Residue-by-residue notes on a computed minibinder for TsaE

The target is tRNA threonylcarbamoyladenosine biosynthesis protein TsaE from Pseudomonadota, possibly a single domain of it.
Target sequence: MPIEHQTLADEAATLALGASLAARLTGGGCVYLEGDLGAGKTTLVRGILRAMGHEGAVKSPTYTIVEPYELGDVHIYHFDLYRLADPEELELIGVRDYFGSGDLCLLEWPERGAGVAPPPDLIITLAVDGHGRKATLDWVGD
Starting binder, 67 residues: HKYTKAELKDIYWDIIVFEAKLNGIPFTPEEQRILARIYNKSVGEGLSPEEFLKKLKEFIEEIKKSR

The two are predicted to dock like this:
Amino acid sequence: MPIEHQTLADEAATLALGASLAARLTGGGCVYLEGDLGAGKTTLVRGILRAMGHEGAVKSPTYTIVEPYELGDVHIYHFDLYRLADPEELELIGVRDYFGSGDLCLLEWPERGAGVAPPPDLIITLAVDGHGRKATLDWVGD
Amino acid sequence: HKYTKAELKDIYWDIIVFEAKLNGIPFTPEEQRILARIYNKSVGEGLSPEEFLKKLKEFIEEIKKSR
Repeated sequence: MPIEHQTLADEAATLALGASLAARLTGGGCVYLEGDLGAGKTTLVRGILRAMGHEGAVKSPTYTIVEPYELGDVHIYHFDLYRLADPEELELIGVRDYFGSGDLCLLEWPERGAGVAPPPDLIITLAVDGHGRKATLDWVGD
Repeated sequence: HKYTKAELKDIYWDIIVFEAKLNGIPFTPEEQRILARIYNKSVGEGLSPEEFLKKLKEFIEEIKKSR
């Protein structure tokens, strides 16, 4: 599957990209979110979660590592691996419990979990581009 | 005995974790991307755990040569 590219003029565009992805992710999977601080990773997660019916705040779980969302029959787990000292810490929190059939896992800073984190079905790379962002979507699971 | 795709994903993930620990390899972001493609192609082809392990070991050896 070819890599998709998208220019995101503002925060609303990032939220809209997240919303458009939600329908393609209802079957579950693992999404890696790459990009520097401020590139829009958490905003994209917010767009996904809102489109799936979440009505509350969405913040990166930097200290707690994982934040669960139970939206009807869909279980979604938002990870932030930024503070991981080493990938083995994922095993200690029981990462296997978050990767079931139909569950959706959204991993910020996935490189910090290399060798332990589940392989992705989709890799999204966000980068600052002037006042906006650029997104690259790589559907590696297709 | 045949494995479902979900079972293969889980078994391959276990194999990756074991082999990464055994070899002391932190994968770079590019290596994670390549591994993800190997993983998903292997699931689609229905490779046995032994066949997947062979592909993974070849990939790990390529990493060691390039570093």
Every structure and every change in binding described here is a computational model's prediction; nothing was measured.

The first candidate carried Ala36Leu/Tyr39His, both on the binder's second helix. Ala36 had sat against the target's Pro120 and Val140, and Tyr39 against its Pro119. The predicted outcome was a large loss of affinity, so the starting design stayed the best design so far. The model couldn't place this variant with confidence, so there are no new contacts to read. Possibly leucine was too bulky for alanine's spot, but the pair can't be separated.

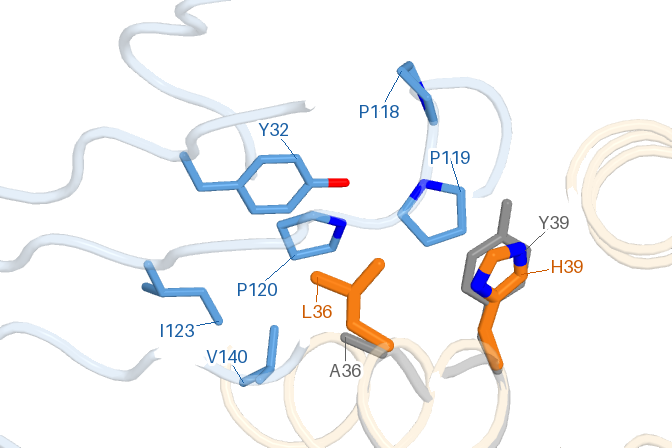
Ala36Leu/Tyr39His laid onto the earlier design's pose, near target Pro119, Pro120 and Val140; old side chains gray, new ones orange, target residues blue. Throughout, dashed lines are the polar contacts of just the one model drawn; only those that persist from model to model count as bonds in the text.

Next came Trp13Ile/Tyr39Ile. Trp13, on the binder's first helix, had covered target residues Val95, Arg96, Phe99, Ala117, Pro118 and Pro119, and its side chain hydrogen-bonded to the backbone of Val116. Tyr39 again met Pro119. The double mutant was predicted to bind the target far less avidly than the best design so far, which was kept. Again the model gave no trustworthy placement. Isoleucine is smaller than tryptophan and can't make that hydrogen bond, which probably hurt.

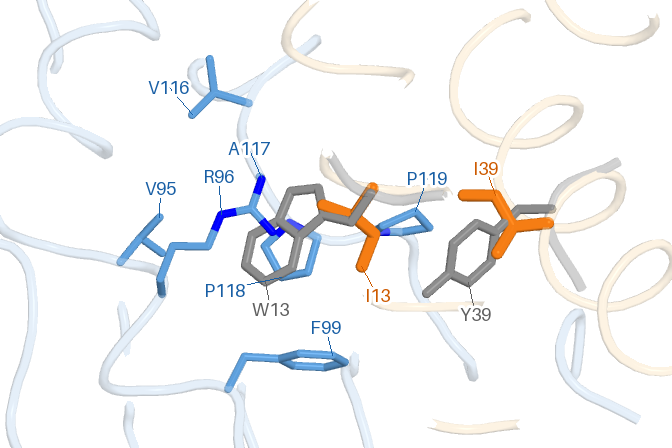
Trp13Ile/Tyr39Ile laid onto the earlier design's pose, with target residues including Val95, Phe99, Val116 and Pro119.

The third candidate had Ala36Phe/Tyr39Arg, changing the alanine beside target Pro120 and Val140 and the tyrosine on Pro119. With these two edits in the binder, predicted binding was strongly impaired, and the best design so far didn't change. No reliable pose came out, so the contacts explain nothing directly. A large ring at 36 and a charge facing a proline at 39 are both plausible problems.

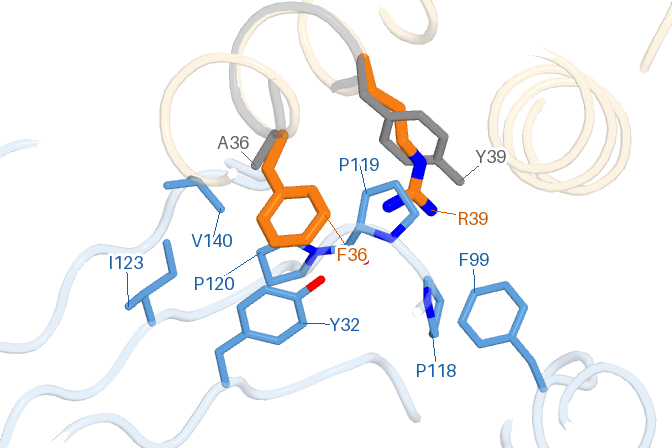
Ala36Phe/Tyr39Arg laid onto the earlier design's pose, near target Pro119, Pro120 and Val140.

Then Trp13Ile/Asn40Leu. Trp13 had the broad contact described above; Asn40, on the second helix, hydrogen-bonded through its side chain to the backbone of target Pro120 and touched Val140 and Gly141. Engineered into the best design so far, the pair was predicted to loosen binding severely, and it was dropped. The variant's pose was too uncertain to interpret. Both new side chains are purely hydrophobic, so neither could replace the hydrogen bond lost at its position.

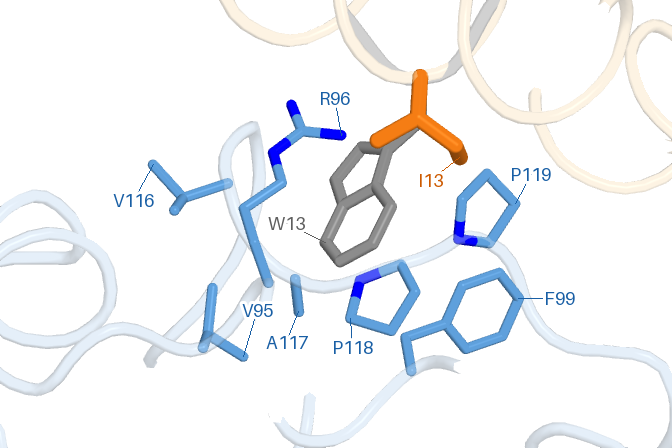
Trp13Ile laid onto the earlier design's pose, with target residues including Val95, Phe99, Val116 and Pro118.

The candidate after that was Phe27Leu/Pro29Leu. Phe27, in the loop between the helices, lay on the target's Ala114 and Gly115, while Pro29, at the start of helix 2, only grazed Glu34 and Glu111. Predicted outcome: a plain loss of affinity, so neither edit was kept. Leu27 kept just a faint touch on Ala114, whereas Leu29 pressed more firmly on Glu34 and Glu111. Greasy leucine against two acidic residues is probably a poor trade, though the pair hides which edit did the harm.

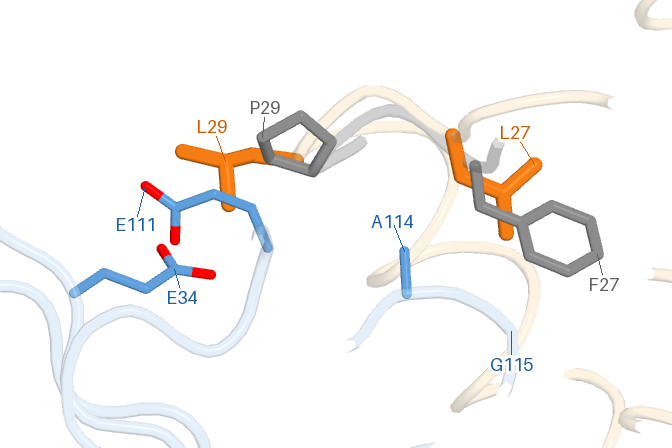
Phe27Leu/Pro29Leu with target residues Glu34, Glu111, Ala114 and Gly115.

Arg33Gly/Ala36Gly followed, both on helix 2. Arg33 had formed salt bridges with target Glu34 and Asp138 and covered Ile123; Ala36 sat on Pro120 and Val140. This variant was predicted to bind far less avidly than the best design so far, which stood. Both glycines made only marginal contacts, and Trp13 lost Pro119, although Ile16 picked up Pro119 and Gln32 reached Tyr32. Losing both of Arg33's salt bridges is the likeliest reason.

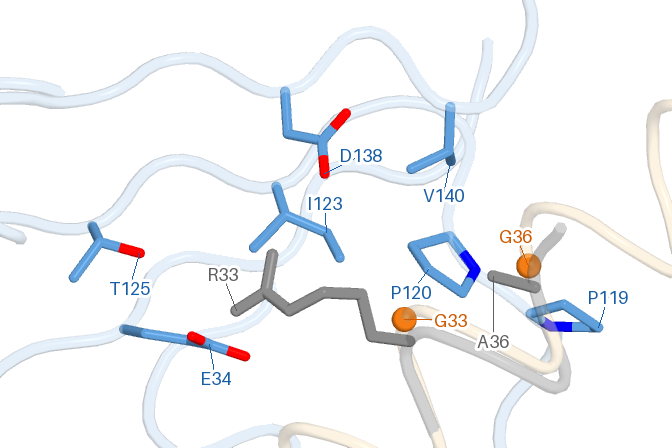
Arg33Gly/Ala36Gly with target residues including Glu34, Ile123, Asp138 and Val140.

Asp14Gln/Val17Arg moved to helix 1. Asp14 had a salt bridge with the target's Arg96, and Val17 rested on Val116. What followed for predicted binding was a plain enhancement, so both edits were carried forward into a new best design so far. Gln14 still touched Arg96, without the salt bridge. Arg17 kept Val116 and gained a salt bridge with Glu91, despite lying near the like-charged Arg96. That new charge pairing may account for the gain, but the edits weren't tested separately.

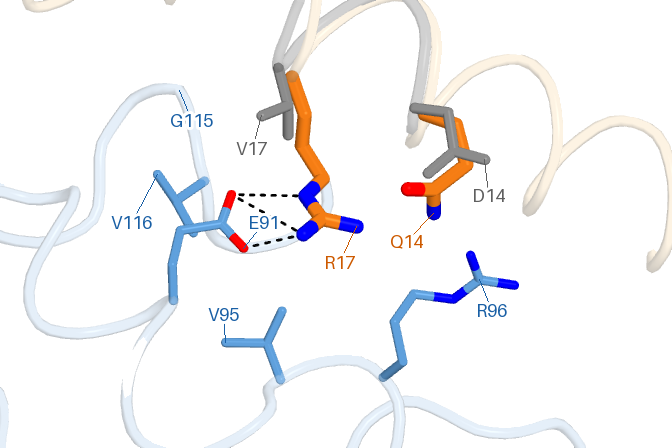
Asp14Gln/Val17Arg with target residues including Glu91, Arg96 and Val116.

Arg33Gln came alone. In this background Arg33 had a salt bridge with target Glu34 and covered Ile123. Engineered into the best design so far, it was predicted to loosen binding to the target by a large margin, and Arg33 stayed. Gln33 only skimmed Glu34 and Ile123. Glutamine is uncharged, so it can't form the salt bridge, and here it made no hydrogen bond in its place.

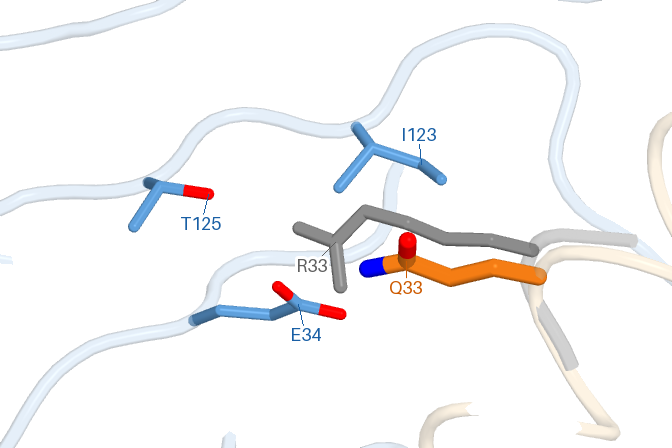
Arg33Gln with target residues Glu34, Ile123 and Thr125.

Gln14Arg/Gln32Leu changed one residue on each helix. Gln14 touched target Arg96; Gln32 touched Ala114. Predicted outcome: a large loss of affinity, with both glutamines retained. Arg14 ended up close to Arg96, Asp10 lost its salt bridge with that same residue, and Leu32 still met Ala114. Putting one positive charge beside another is the most likely fault, though Leu32 can't be cleared.

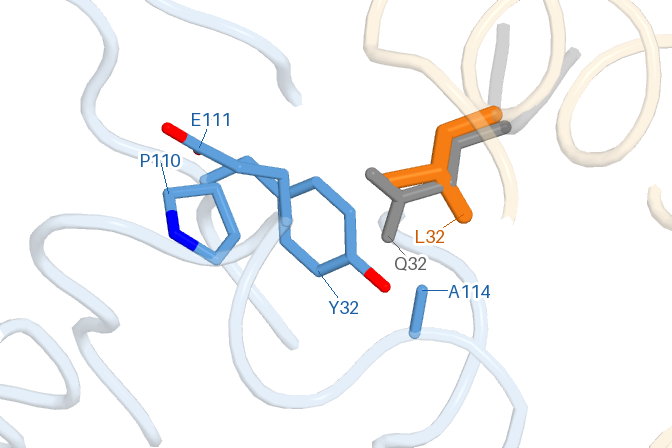
Gln32Leu with target residues Tyr32, Pro110, Glu111 and Ala114.

Ile16Leu/Arg17Asn was the next candidate. Ile16 lay against target Pro119, and Arg17 held Glu91 and Val116. The variant was predicted to bind far less avidly than the best design so far, which remained in place. Leu16 shifted to Gly115. Asn17 hydrogen-bonded to Arg96 and to the backbone of Gly115 and Val116, but couldn't form a salt bridge with Glu91. Lys21 did form one there, while Phe27 lost Ala114. Losing Arg17's charge probably mattered, yet the pair leaves that open.

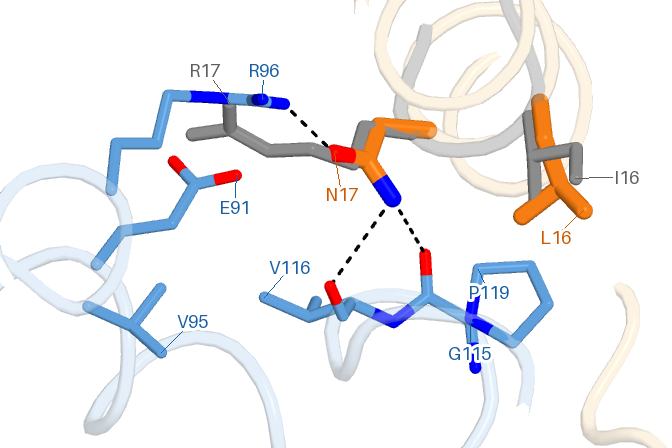
Ile16Leu/Arg17Asn with target residues including Glu91, Arg96, Gly115 and Pro119.

Ile16Met tested that same position alone, again starting from isoleucine on the target's Pro119. Its effect on predicted binding was a plain impairment, so isoleucine stayed. Met16 still met Pro119, while Trp13 gained Pro119 and Arg17 gained Arg96. These contacts don't explain the drop.

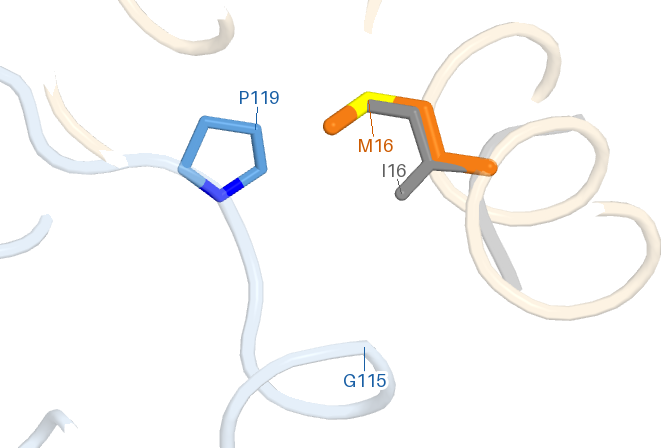
Ile16Met with target residues Gly115 and Pro119.

Tyr39Phe/Asn40His returned to helix 2. Tyr39 sat on target Pro119; Asn40 hydrogen-bonded to Pro120's backbone and touched Val140 and Gly141. In the best design so far, this pair was predicted to tighten binding plainly, and both edits were carried forward. Phe39 kept Pro119. His40 kept all of asparagine's contacts and added Asp121. That extra reach beside an acidic residue may have helped, though Phe39 could share the credit.

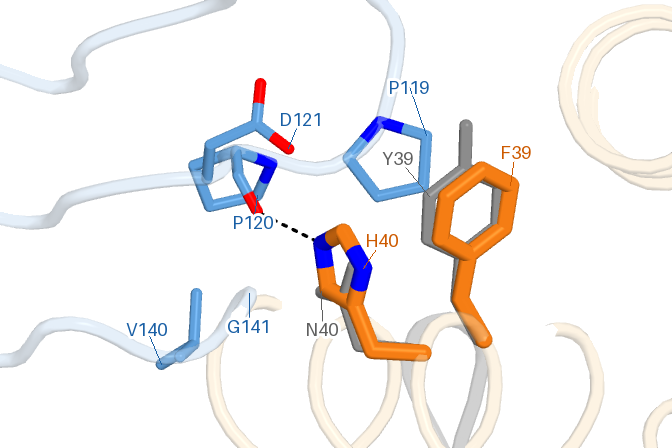
Tyr39Phe/Asn40His with target residues Pro119, Pro120, Asp121, Val140 and Gly141.

The next candidate, Arg33Trp/Phe39His, replaced the arginine bridging target Glu34 and Asp138 and the phenylalanine on Pro119. Predicted outcome: a large loss of affinity, and neither edit was kept. The modelled pose wasn't dependable enough to show new contacts. Tryptophan has no charge with which to replace the two salt bridges, a likely contributor.

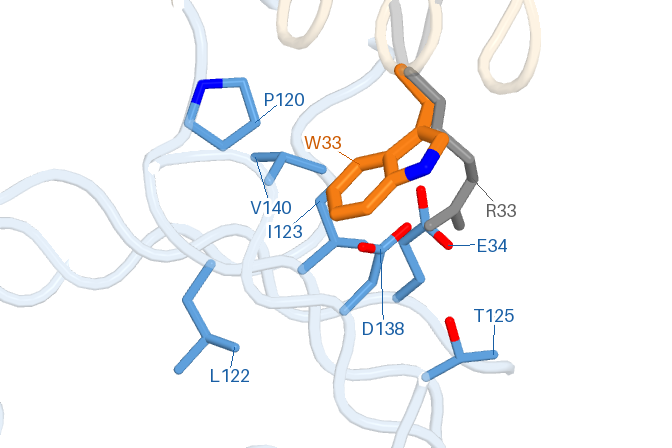
Arg33Trp laid onto the earlier design's pose, with target residues including Glu34, Ile123 and Asp138.

Gln14Met/Gln32Val changed two polar residues. Gln14 touched target Arg96; Gln32 touched Tyr32 and Ala114 and hydrogen-bonded to Pro110's backbone. The variant was predicted to bind about as well as the best design so far, which was left unchanged. Met14 had no lasting contact, and Val32 met Tyr32 and Pro120. Lys9, Asp10 and Pro29 lost contacts with Asp121, Arg96 and Glu111, while Trp13 gained Pro119 and Arg17 gained Arg96. Those gains may have offset the losses.

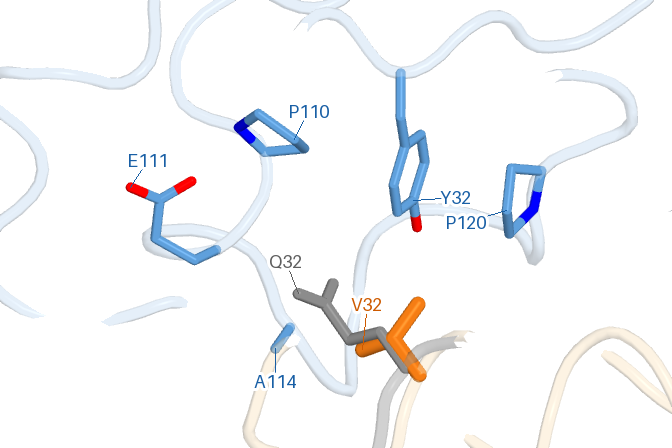
Gln32Val with target residues including Tyr32, Pro110, Ala114 and Pro120.

Arg37His was a single edit on helix 2, where Arg37 had a salt bridge with target Asp138. It was predicted to have no net effect on binding, and arginine was kept. His37 touched Val140 instead. Arg33 still paired with Asp138, which may be why the loss was tolerated.

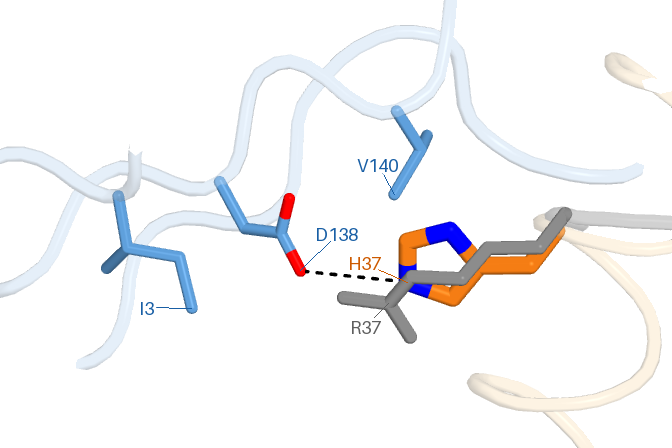
Arg37His with target residues Ile3, Asp138 and Val140.

Phe27Lys changed the loop residue lying on target Ala114 and Gly115. Engineered into the best design so far, it was predicted to tighten binding plainly, and it was carried forward. Lys27 itself only brushed Glu111 and Ala114, but Pro26 now met Gly115 and Gln32 met Glu111. A positive charge near Glu111 may help, though such slight contact makes that tentative.

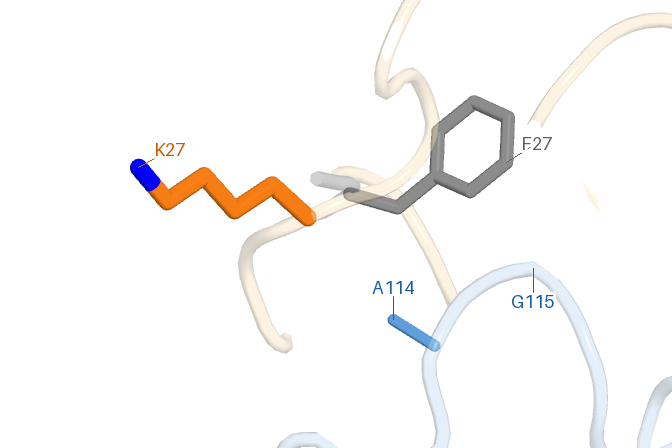
Phe27Lys with target residues Ala114 and Gly115.

The last candidate was Arg33His/Arg37Tyr. Arg33 bridged target Glu34 and Asp138 and covered Ile123; Arg37 also bridged Asp138. The predicted outcome was no change in affinity, so both arginines stayed. His33 hydrogen-bonded to Glu34 and touched Ile123, while Tyr37 hydrogen-bonded to Asp138 and touched Val140. Hydrogen bonds to both acids may have made up for the lost salt bridges.

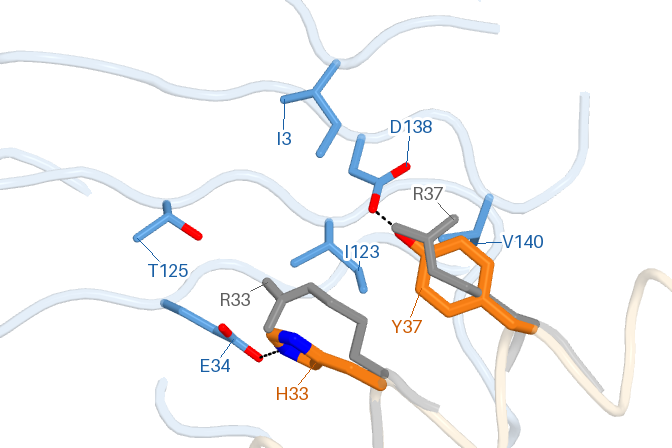
Arg33His/Arg37Tyr with target residues including Glu34, Ile123, Asp138 and Val140.

The overall best is therefore the Phe27Lys design, which also carries Asp14Gln, Val17Arg, Tyr39Phe and Asn40His. It was predicted to bind far better than the start.
Final binder sequence: HKYTKAELKDIYWQIIRFEAKLNGIPKTPEEQRILARIFHKSVGEGLSPEEFLKKLKEFIEEIKKSR

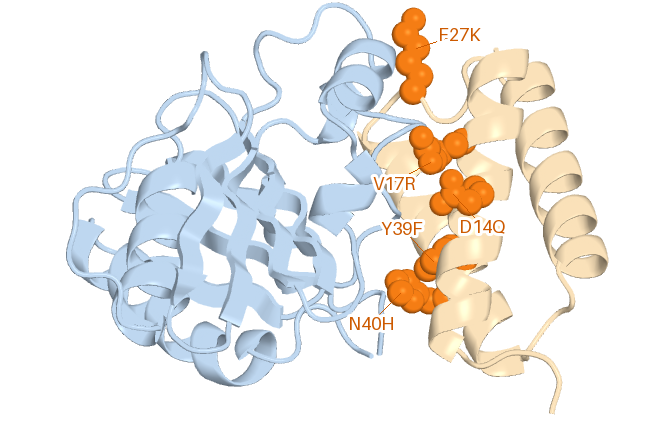
The whole final complex, target pale blue and binder pale orange, with side chains that differ from the start as orange spheres.

So what does this target want? The predictions favor Trp13 over the Val95/Phe99/Pro118 patch, and an aromatic Tyr or Phe at 39 against Pro119. Ile16 beat methionine there too. They favor small Ala36 beside Pro120 and Val140, though every swap at 13, 36 and 39 came in a pair. Position 33 needs a polar side chain that truly engages Glu34: arginine does, histidine seemed to alongside Tyr37, and glutamine did not. Position 37 is more forgiving. Arg17 suits Glu91, His40 suits the Pro120/Asp121 edge, and Lys27 beat phenylalanine near Glu111, with the first two judged only in pairs. Avoid adding positive charge at 14, facing Arg96, and be wary of giving up the polar side chain at 40 or putting leucine at 29 beside Glu34 and Glu111; those warnings also rest on paired edits.